Side-chain changes in a minibinder against a gamma-glutamylcyclotransferase family protein

The target is a gamma-glutamylcyclotransferase family protein from Fundidesulfovibrio magnetotacticus. Its site is formed mostly by helices and loops, and mixes hydrophobic side chains with several arginines.

Target sequence: MVRHFFFYGTLRPGQRNHAVFLDGRPGVIHVGGGLTVERFSMLAAGFPYVLREPARDRIRGDVFLIRSARAVRALDALEGHTGRAEGYRREIVPVRMDQRVQIPCWTYIHYGSPLAEPVPGGDWLSRPGG

Starting binder, 86 residues with two helices: HSKEEIKEILDKLYDFYADILNKLFAKADELDEEEEELIEEIENYGSEEAEEELEEVREKIAEVQKAIDKAVAILGQIWFLIQQLQ

The predicted pose of the binder on its target:
């Protein structure tokens, strides 16, 4: 059973939703930074979306080990309300942890056409301006 | 009222519901511990009293979970609105 999650936006350490949903919670452990093995498109309109197409950039994010079913339920609910309802699905993607280690991680992938602008380079926290 | 004033109100609402959610998570964790203890008691000793208590705890868990679901939905809507004002 896959228990690792990859977050690329508002749930990353230092971001506002991280403090509420992940930080300090029982059964939630920050593993470290990572980069998706596959390429995706990142868009943003105040918060990021990751789409499978076009396959432009590897996505930068953070990996968490989550053993709490309640935490996962809250994350699924949050993602359903902060993205377009038909848009987000939780999918397993391989993530490279800055070494030779790849971890299969749950990741929220958006399916739809959000009104949002590209984030070149796939790293929402390092985007210019802002 | 300006975008900045609306954002300030929404930021305060976010913090308000985040605090509620943290308290609800703490209550749910407490109830989960009670549930585990009662399940173990029933498995080890077969207590009819523990079975009745377990049902009551599970009802409380369901109530807290409904409150958590509602708080998460509200928090998500507030967060979405804040980002629209960026």
């Amino acid at each position: 059973m896959v228990r690792h999650f990859f977050f690329y936006g508002t749930l990353r350490p230092g971001q506002r939703n991280h403090a509420v949903f992940l930080d300090g919670r029982p059964g939630v452990i920050h593993v470290g930074g990572g980069l998706t093995v596959e390429r995706f498109s990142m868009l943003a309109a105040g918060f990021p979306y990751v789409l499978r197409e076009p396959a432009r950039d590897r996505i930068r994010g953070d990996v968490f080990l989550i053993r709490s079913a309640r935490a996962v339920r809250a994350l699924d609910a949050l993602e359903g309300h902060t993205g377009r309802a038909e848009g987000y699905r939780r999918e397993i993607v391989p993530v490279r942890m800055d070494q030779r280690v790849q971890i299969p991680c749950w990741t929220y992938i958006h399916y739809g056409s959000p009104l949002a602008e590209p984030v070149p380079g796939g790293d929402w926290l390092s985007r210019p301006g802002g | 009222h300006s975008k900045e004033e609306i954002k300030e109100i929404l930021d305060k609402l976010y913090d308000f519901y985040a605090d509620i959610l943290n308290k609800l998570f703490a209550k749910a964790d407490e109830l989960d511990e009670e549930e585990e203890e009662l399940i173990e008691e029933i498995e080890n000793y077969g207590s009819e009293e523990a079975e009745e208590e377990l049902e009551e705890v599970r009802e409380k868990i369901a109530e807290v979970q409904k409150a958590i679901d509602k708080a998460v939905a509200i928090l998500g809507q507030i967060w979405f609105l804040i980002q629209q004002l960026q």

All structures and binding effects described here are computed predictions, not laboratory measurements.

On the binder's first helix, Asp11 and Asp15 form salt bridges with target Arg16, Tyr14 hydrogen-bonds to target Asn17 and the Arg16 backbone, and Asp32 pairs with target Arg70. Between them, binder Ala18, Leu21 and Phe25 supply nonpolar contacts. The second helix meets the target from Gln65 to Gln83. Each candidate is made from, and compared with, the working design, meaning the best one so far.

1. I61L+G76A is predicted to be neutral and is not kept. Binder position 61 only grazes target Arg70 with either side chain. The methyl group added at binder position 76 turns a marginal approach to target Leu78 and His81 into packing, so there seems to be room for it, though the pair brings no clear gain.

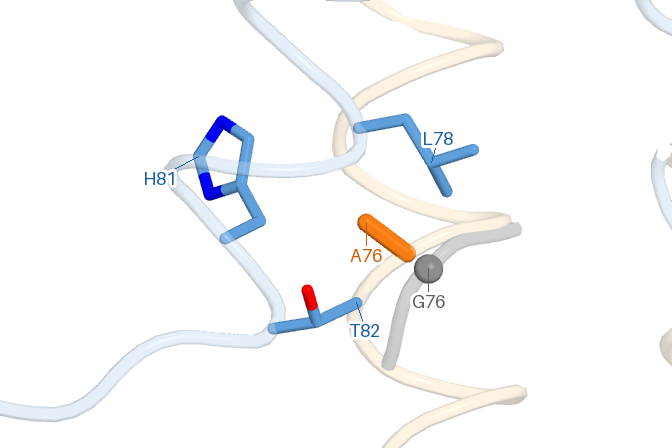
G76A near target Leu78, His81 and Thr82, with the old side chain gray, the new one orange and target residues blue, as in all close-ups. Throughout, dashed lines are the polar contacts of just the one model drawn; the description keeps to bonds found in a majority of the models.

2. D69N is predicted to be severely damaging. Binder Asp69 forms a salt bridge with target Arg73, whereas asparagine holds no lasting contact, and binder Gln65 also stops packing against that arginine. Since aspartate and asparagine are almost the same size, the negative charge is very likely what matters.

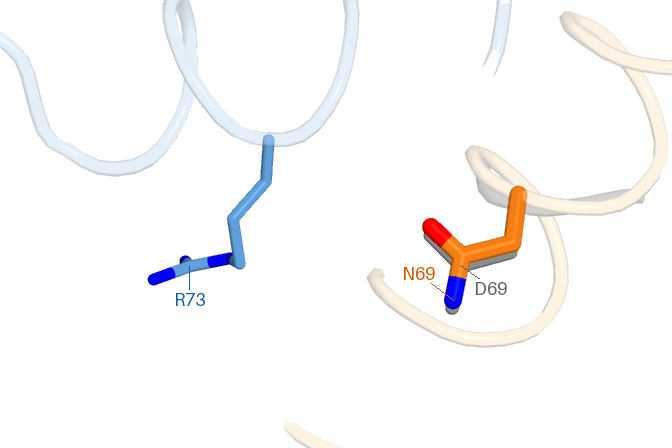
D69N beside target Arg73.

3. L75W+F80D ranks far worse. Binder Leu75 rests on target Phe21, and tryptophan extends this to Asn17 and Leu78. Binder Phe80 packs against target Phe47 and Arg84, while aspartate merely brushes His81, Thr82 and Gly83. The first helix also loses contacts with target Arg16 and Val20. Crowding at 75, loss of the ring at 80, or both could be responsible.

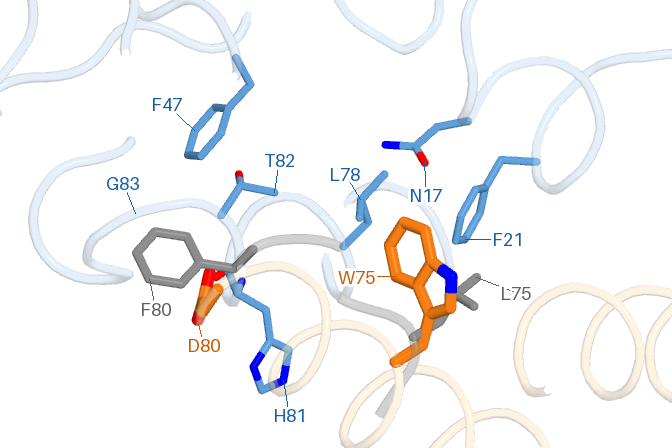
L75W+F80D among target Asn17, Phe21, Phe47, Leu78, His81 and Thr82.

4. F25N+A73R is predicted to be deleterious. The ring of binder Phe25 lies against target Arg25, Arg70 and Ala74, and the smaller asparagine hardly reaches the two arginines. Binder Ala73 packs against target His81, but arginine in its place finds no stable partner. Both changes remove packing, so neither can take the blame alone.

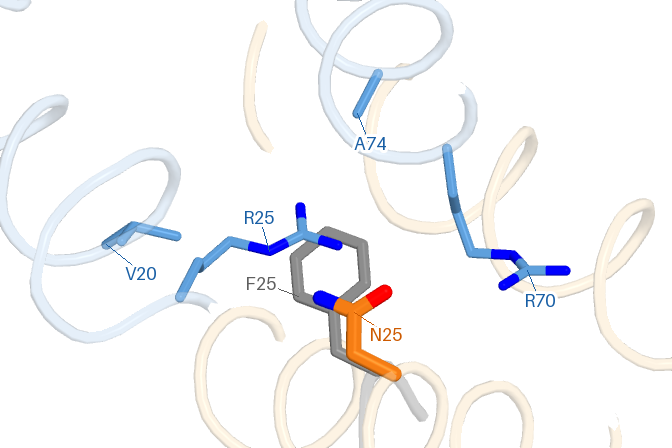
F25N with target Val20, Arg25, Arg70 and Ala74.

5. N22K+Q83G is predicted to be advantageous, and this candidate becomes the working design. Binder Lys22 packs against target Val20, which asparagine scarcely reaches, and a salt bridge appears between binder Asp29 and target Arg25. Binder Gly83 gives up the glutamine's packing against target Gly46 and Phe47. The gain could come from the lysine's long aliphatic stem, from less bulk beside that target loop, or from both.

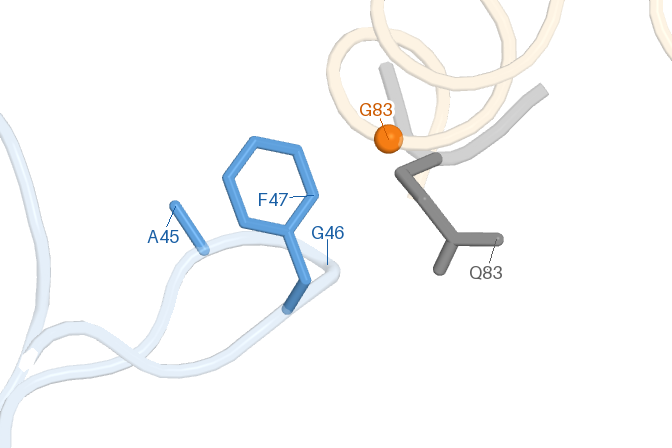
Q83G next to target Ala45, Gly46 and Phe47.

6. W79S is predicted to be tolerated, leaving the working design as it is. Binder Trp79 lies against target Thr10 and Arg16, while serine makes only a glancing contact with Asn17. Binder Val72 picks up target Ala74. That so large a ring can go without clear cost suggests its packing is dispensable.

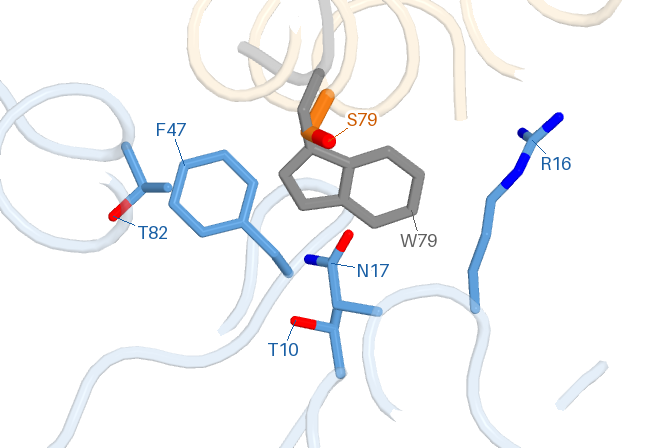
W79S with target Thr10, Arg16, Asn17, Phe47 and Thr82.

7. S2T+W79K ranks about level with the working design and is not adopted. Binder position 2 has no persistent target contact before or after. Binder Lys79 trades the tryptophan's contacts for packing against target Phe47 and a salt bridge with target Glu79. Elsewhere, binder Phe25 gains target Phe21, while Tyr14 and Ala18 lose target Val20 and Tyr14 loses its bond to the Arg16 backbone. Gains and losses may cancel.

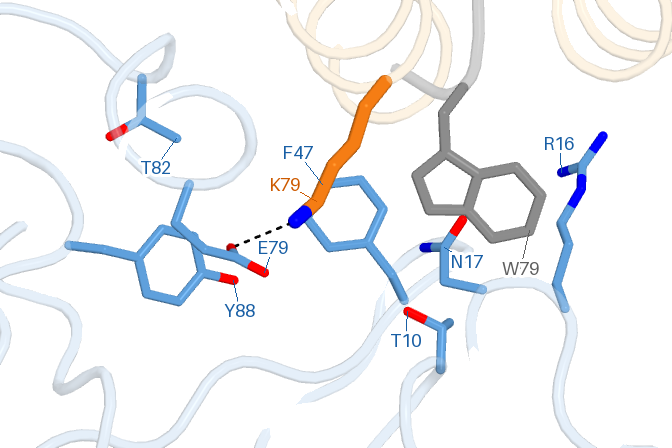
W79K with target Thr10, Arg16, Phe47, Glu79 and Tyr88.

8. W79K+Q86S is predicted to be neutral, and neither change is kept. Binder Lys79 again reaches target Phe47 and Glu79, and binder Tyr14 again loses the same contacts. The binder's last residue shifts from target Gly46 to Ala45. In two different pairings, then, the new salt bridge brings no net predicted benefit.

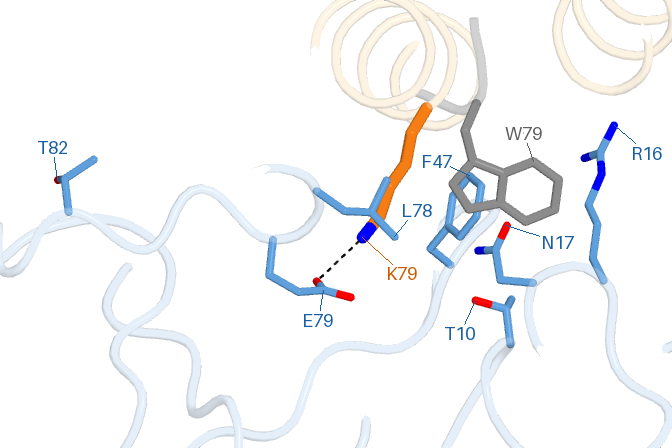
W79K with target Thr10, Arg16, Phe47, Leu78 and Glu79.

9. F25W ranks worse. Tryptophan keeps the phenylalanine's contacts with target Arg25, Arg70 and Ala74 and adds Val20 and Phe21. However, binder Leu21 comes off target Val20, and binder Tyr14 loses its hydrogen bond to the target backbone. The larger ring may disturb how the first helix sits, even as it touches more of the target.

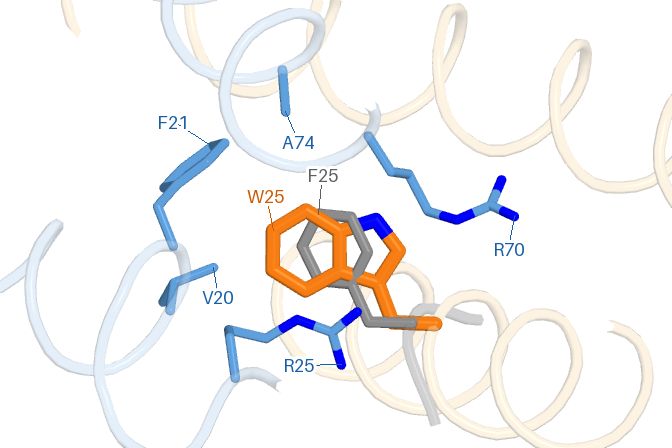
F25W against target Val20, Phe21, Arg25, Arg70 and Ala74.

10. A73L is predicted to be tolerated but is not carried forward. Leucine packs against target His81 just as alanine does, and finds no additional partner. Binder position 73 apparently has space for a larger nonpolar side chain without rewarding it.

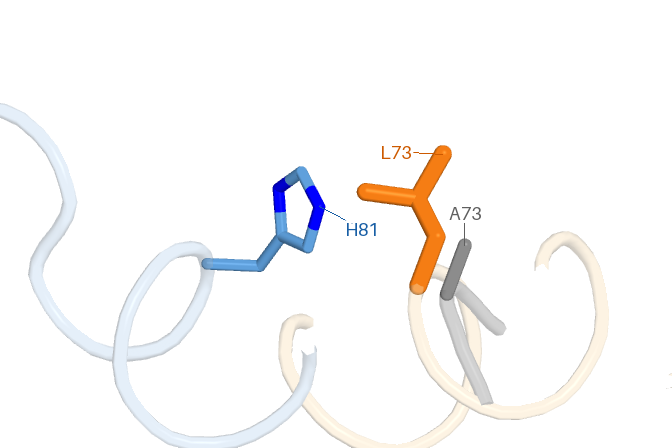
A73L beside target His81.

11. V72F is predicted to be strongly deleterious. Binder Val72 sits on a hydrophobic patch of target Phe21, Ala77 and Leu78. Phenylalanine also reaches Ala74 and His81, while binder Tyr14 and Ala18 lose contacts around target Arg16 and Val20. Similar losses carry no clear penalty in candidate 7, so they cannot be the whole explanation. The ring is plausibly too big for a spot that valine already fills.

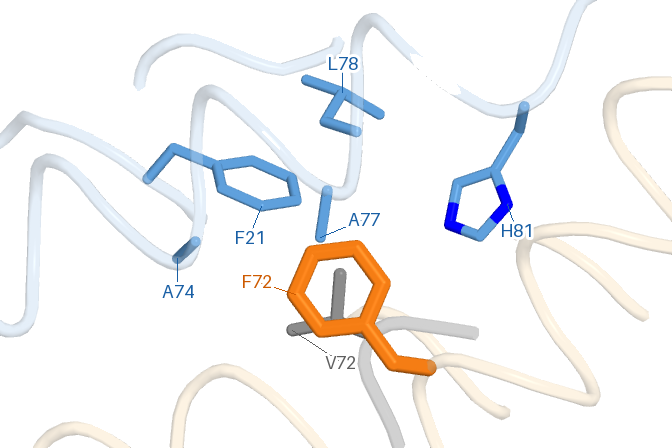
V72F among target Phe21, Ala74, Ala77, Leu78 and His81.

12. W79Y ranks about the same, so tryptophan stays. Tyrosine preserves the packing against target Thr10 and Arg16 and adds Phe47, while binder Ala18 loses target Val20. Small, charged and aromatic replacements at binder position 79 all give similar results, which marks it as permissive.

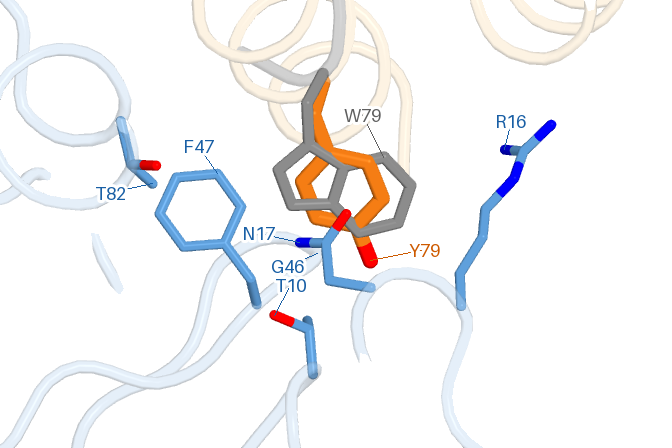
W79Y with target Thr10, Arg16, Asn17, Gly46, Phe47 and Thr82.

13. S2T+Q86S is predicted to be neutral and is set aside. Binder Thr2, like serine, has no regular partner on the target. At the other end, Ser86 only skims target Gly46, where glutamine packs. Both positions lie outside the helices and seem to contribute little.

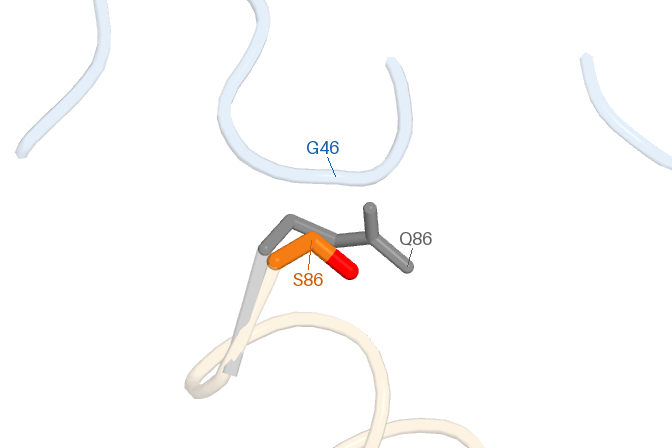
Q86S near target Gly46.

14. F25D+I68Y is predicted to be highly damaging. The binder adopts a different pose, with Asp25 forming salt bridges to target Arg3 and Arg90 in place of the ring's packing against Arg25, Arg70 and Ala74. Binder Ile68 only grazes target Arg70, whereas Tyr68 lies against Met1 and Arg3 and hydrogen-bonds to Trp106. These contacts belong to a much poorer arrangement, and either change could have unsettled the original one.

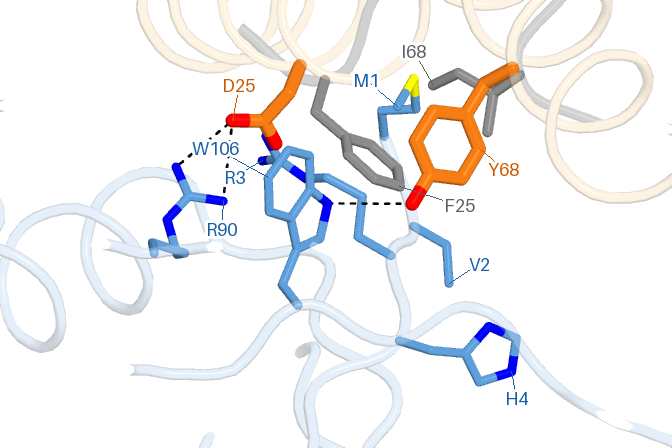
F25D+I68Y, with the old binder laid onto the new pose, near target Met1, Arg3, Arg90 and Trp106.

15. Q86S alone is predicted to be tolerated, and the working design keeps glutamine. The shorter side chain again gives up most of the contact with target Gly46. With no accompanying change to mask an effect, this supports the reading that the terminal contact matters little.

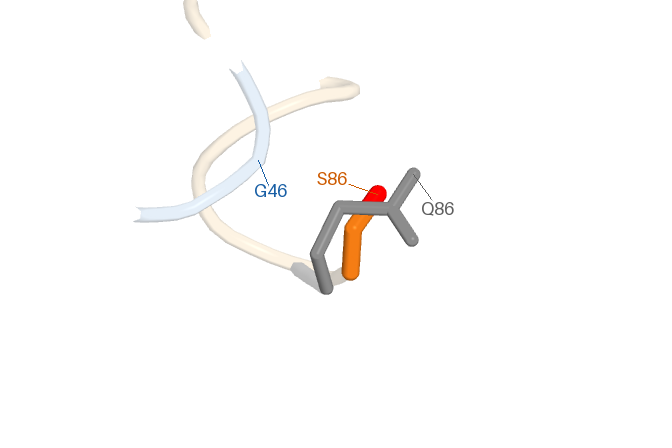
Q86S and target Gly46.

16. D32Q+G83F ranks worse. At binder position 32, a salt bridge to target Arg70 becomes a hydrogen bond. Binder Phe25 also loses Arg70, and binder Asp29 loses its bridge to target Arg25. The new binder Phe83 packs against target Ala45, Gly46 and Phe47. Weaker charge pairing is a plausible cause, but bulk against that loop cannot be excluded.

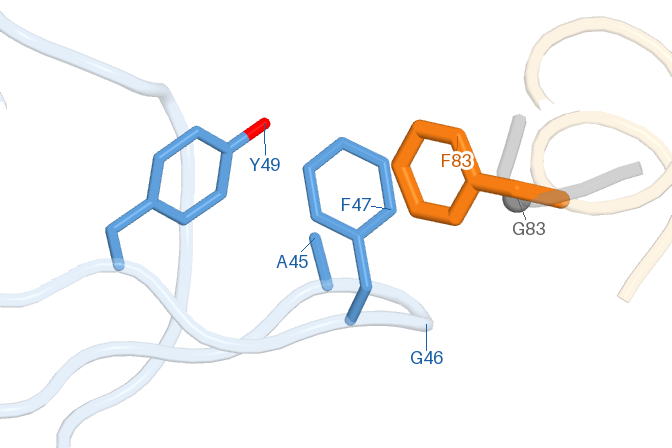
G83F with target Ala45, Gly46, Phe47 and Tyr49.

17. F80H is predicted to be beneficial and is kept. In the working design, binder Phe80 lies against target Phe47, Thr82 and Gly83. Histidine packs against Thr82 and Arg84 and hydrogen-bonds to the Thr82 backbone. Neighboring binder Trp79 gains a hydrogen bond to target Asn17, although binder Tyr14 loses target Val20. A ring with polar nitrogens probably suits this loop because it can both pack and satisfy a backbone group.

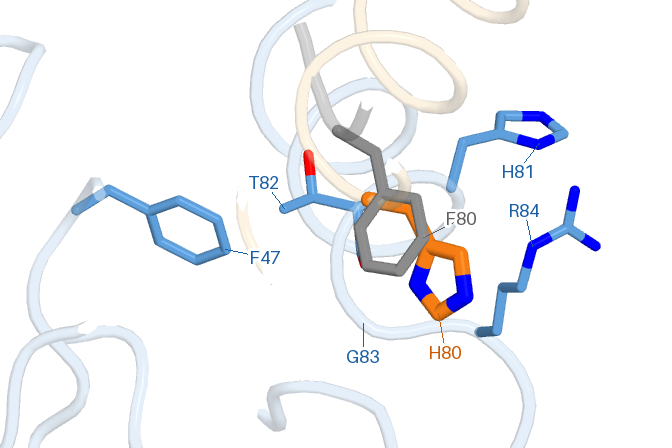
F80H with target Phe47, His81, Thr82, Gly83 and Arg84.

The best design overall carries N22K+F80H+Q83G. It ranks far better than the start, and its interface is predicted with confidence.

Final sequence: HSKEEIKEILDKLYDFYADILKKLFAKADELDEEEEELIEEIENYGSEEAEEELEEVREKIAEVQKAIDKAVAILGQIWHLIGQLQ

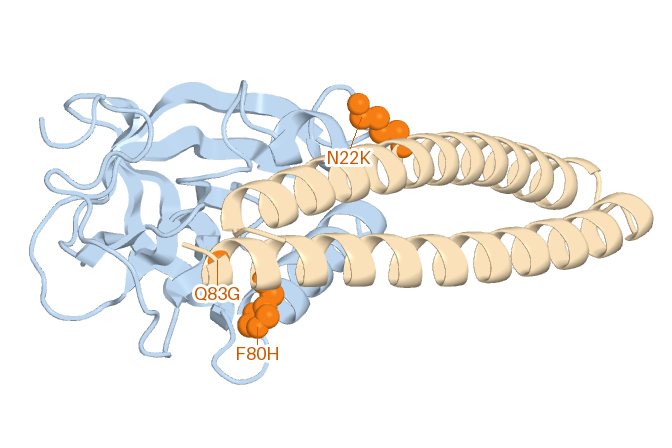
The whole final complex, with the target pale blue, the binder pale orange and side chains that differ from the start as orange spheres.

For this target, the predictions favor a closely fitted hydrophobic center with acidic side chains facing the surrounding arginines. The clearest case for charge is binder Asp69 opposite target Arg73, where even the matching amide is very costly. Binder Asp11 and Asp15 pair with target Arg16, Asp29 with Arg25, and Asp32 with Arg70, though none of these is tested alone.

In the center, binder Leu21, Phe25, Val72 and Leu75 gather around target Phe21. The predictions prefer phenylalanine to tryptophan at 25 and strongly prefer valine to phenylalanine at 72, so extra bulk is best avoided even when it adds contacts. Small polar residues at 25 and tryptophan at 75 also appear in poorer candidates, but only alongside other changes.

Toward the edge, the predictions favor histidine at binder position 80, where it can bond to the backbone of target Thr82, and they favor binder Lys22 and Gly83 as a pair. Binder positions 2, 79 and 86 accept every replacement tried, with no clear change in predicted binding.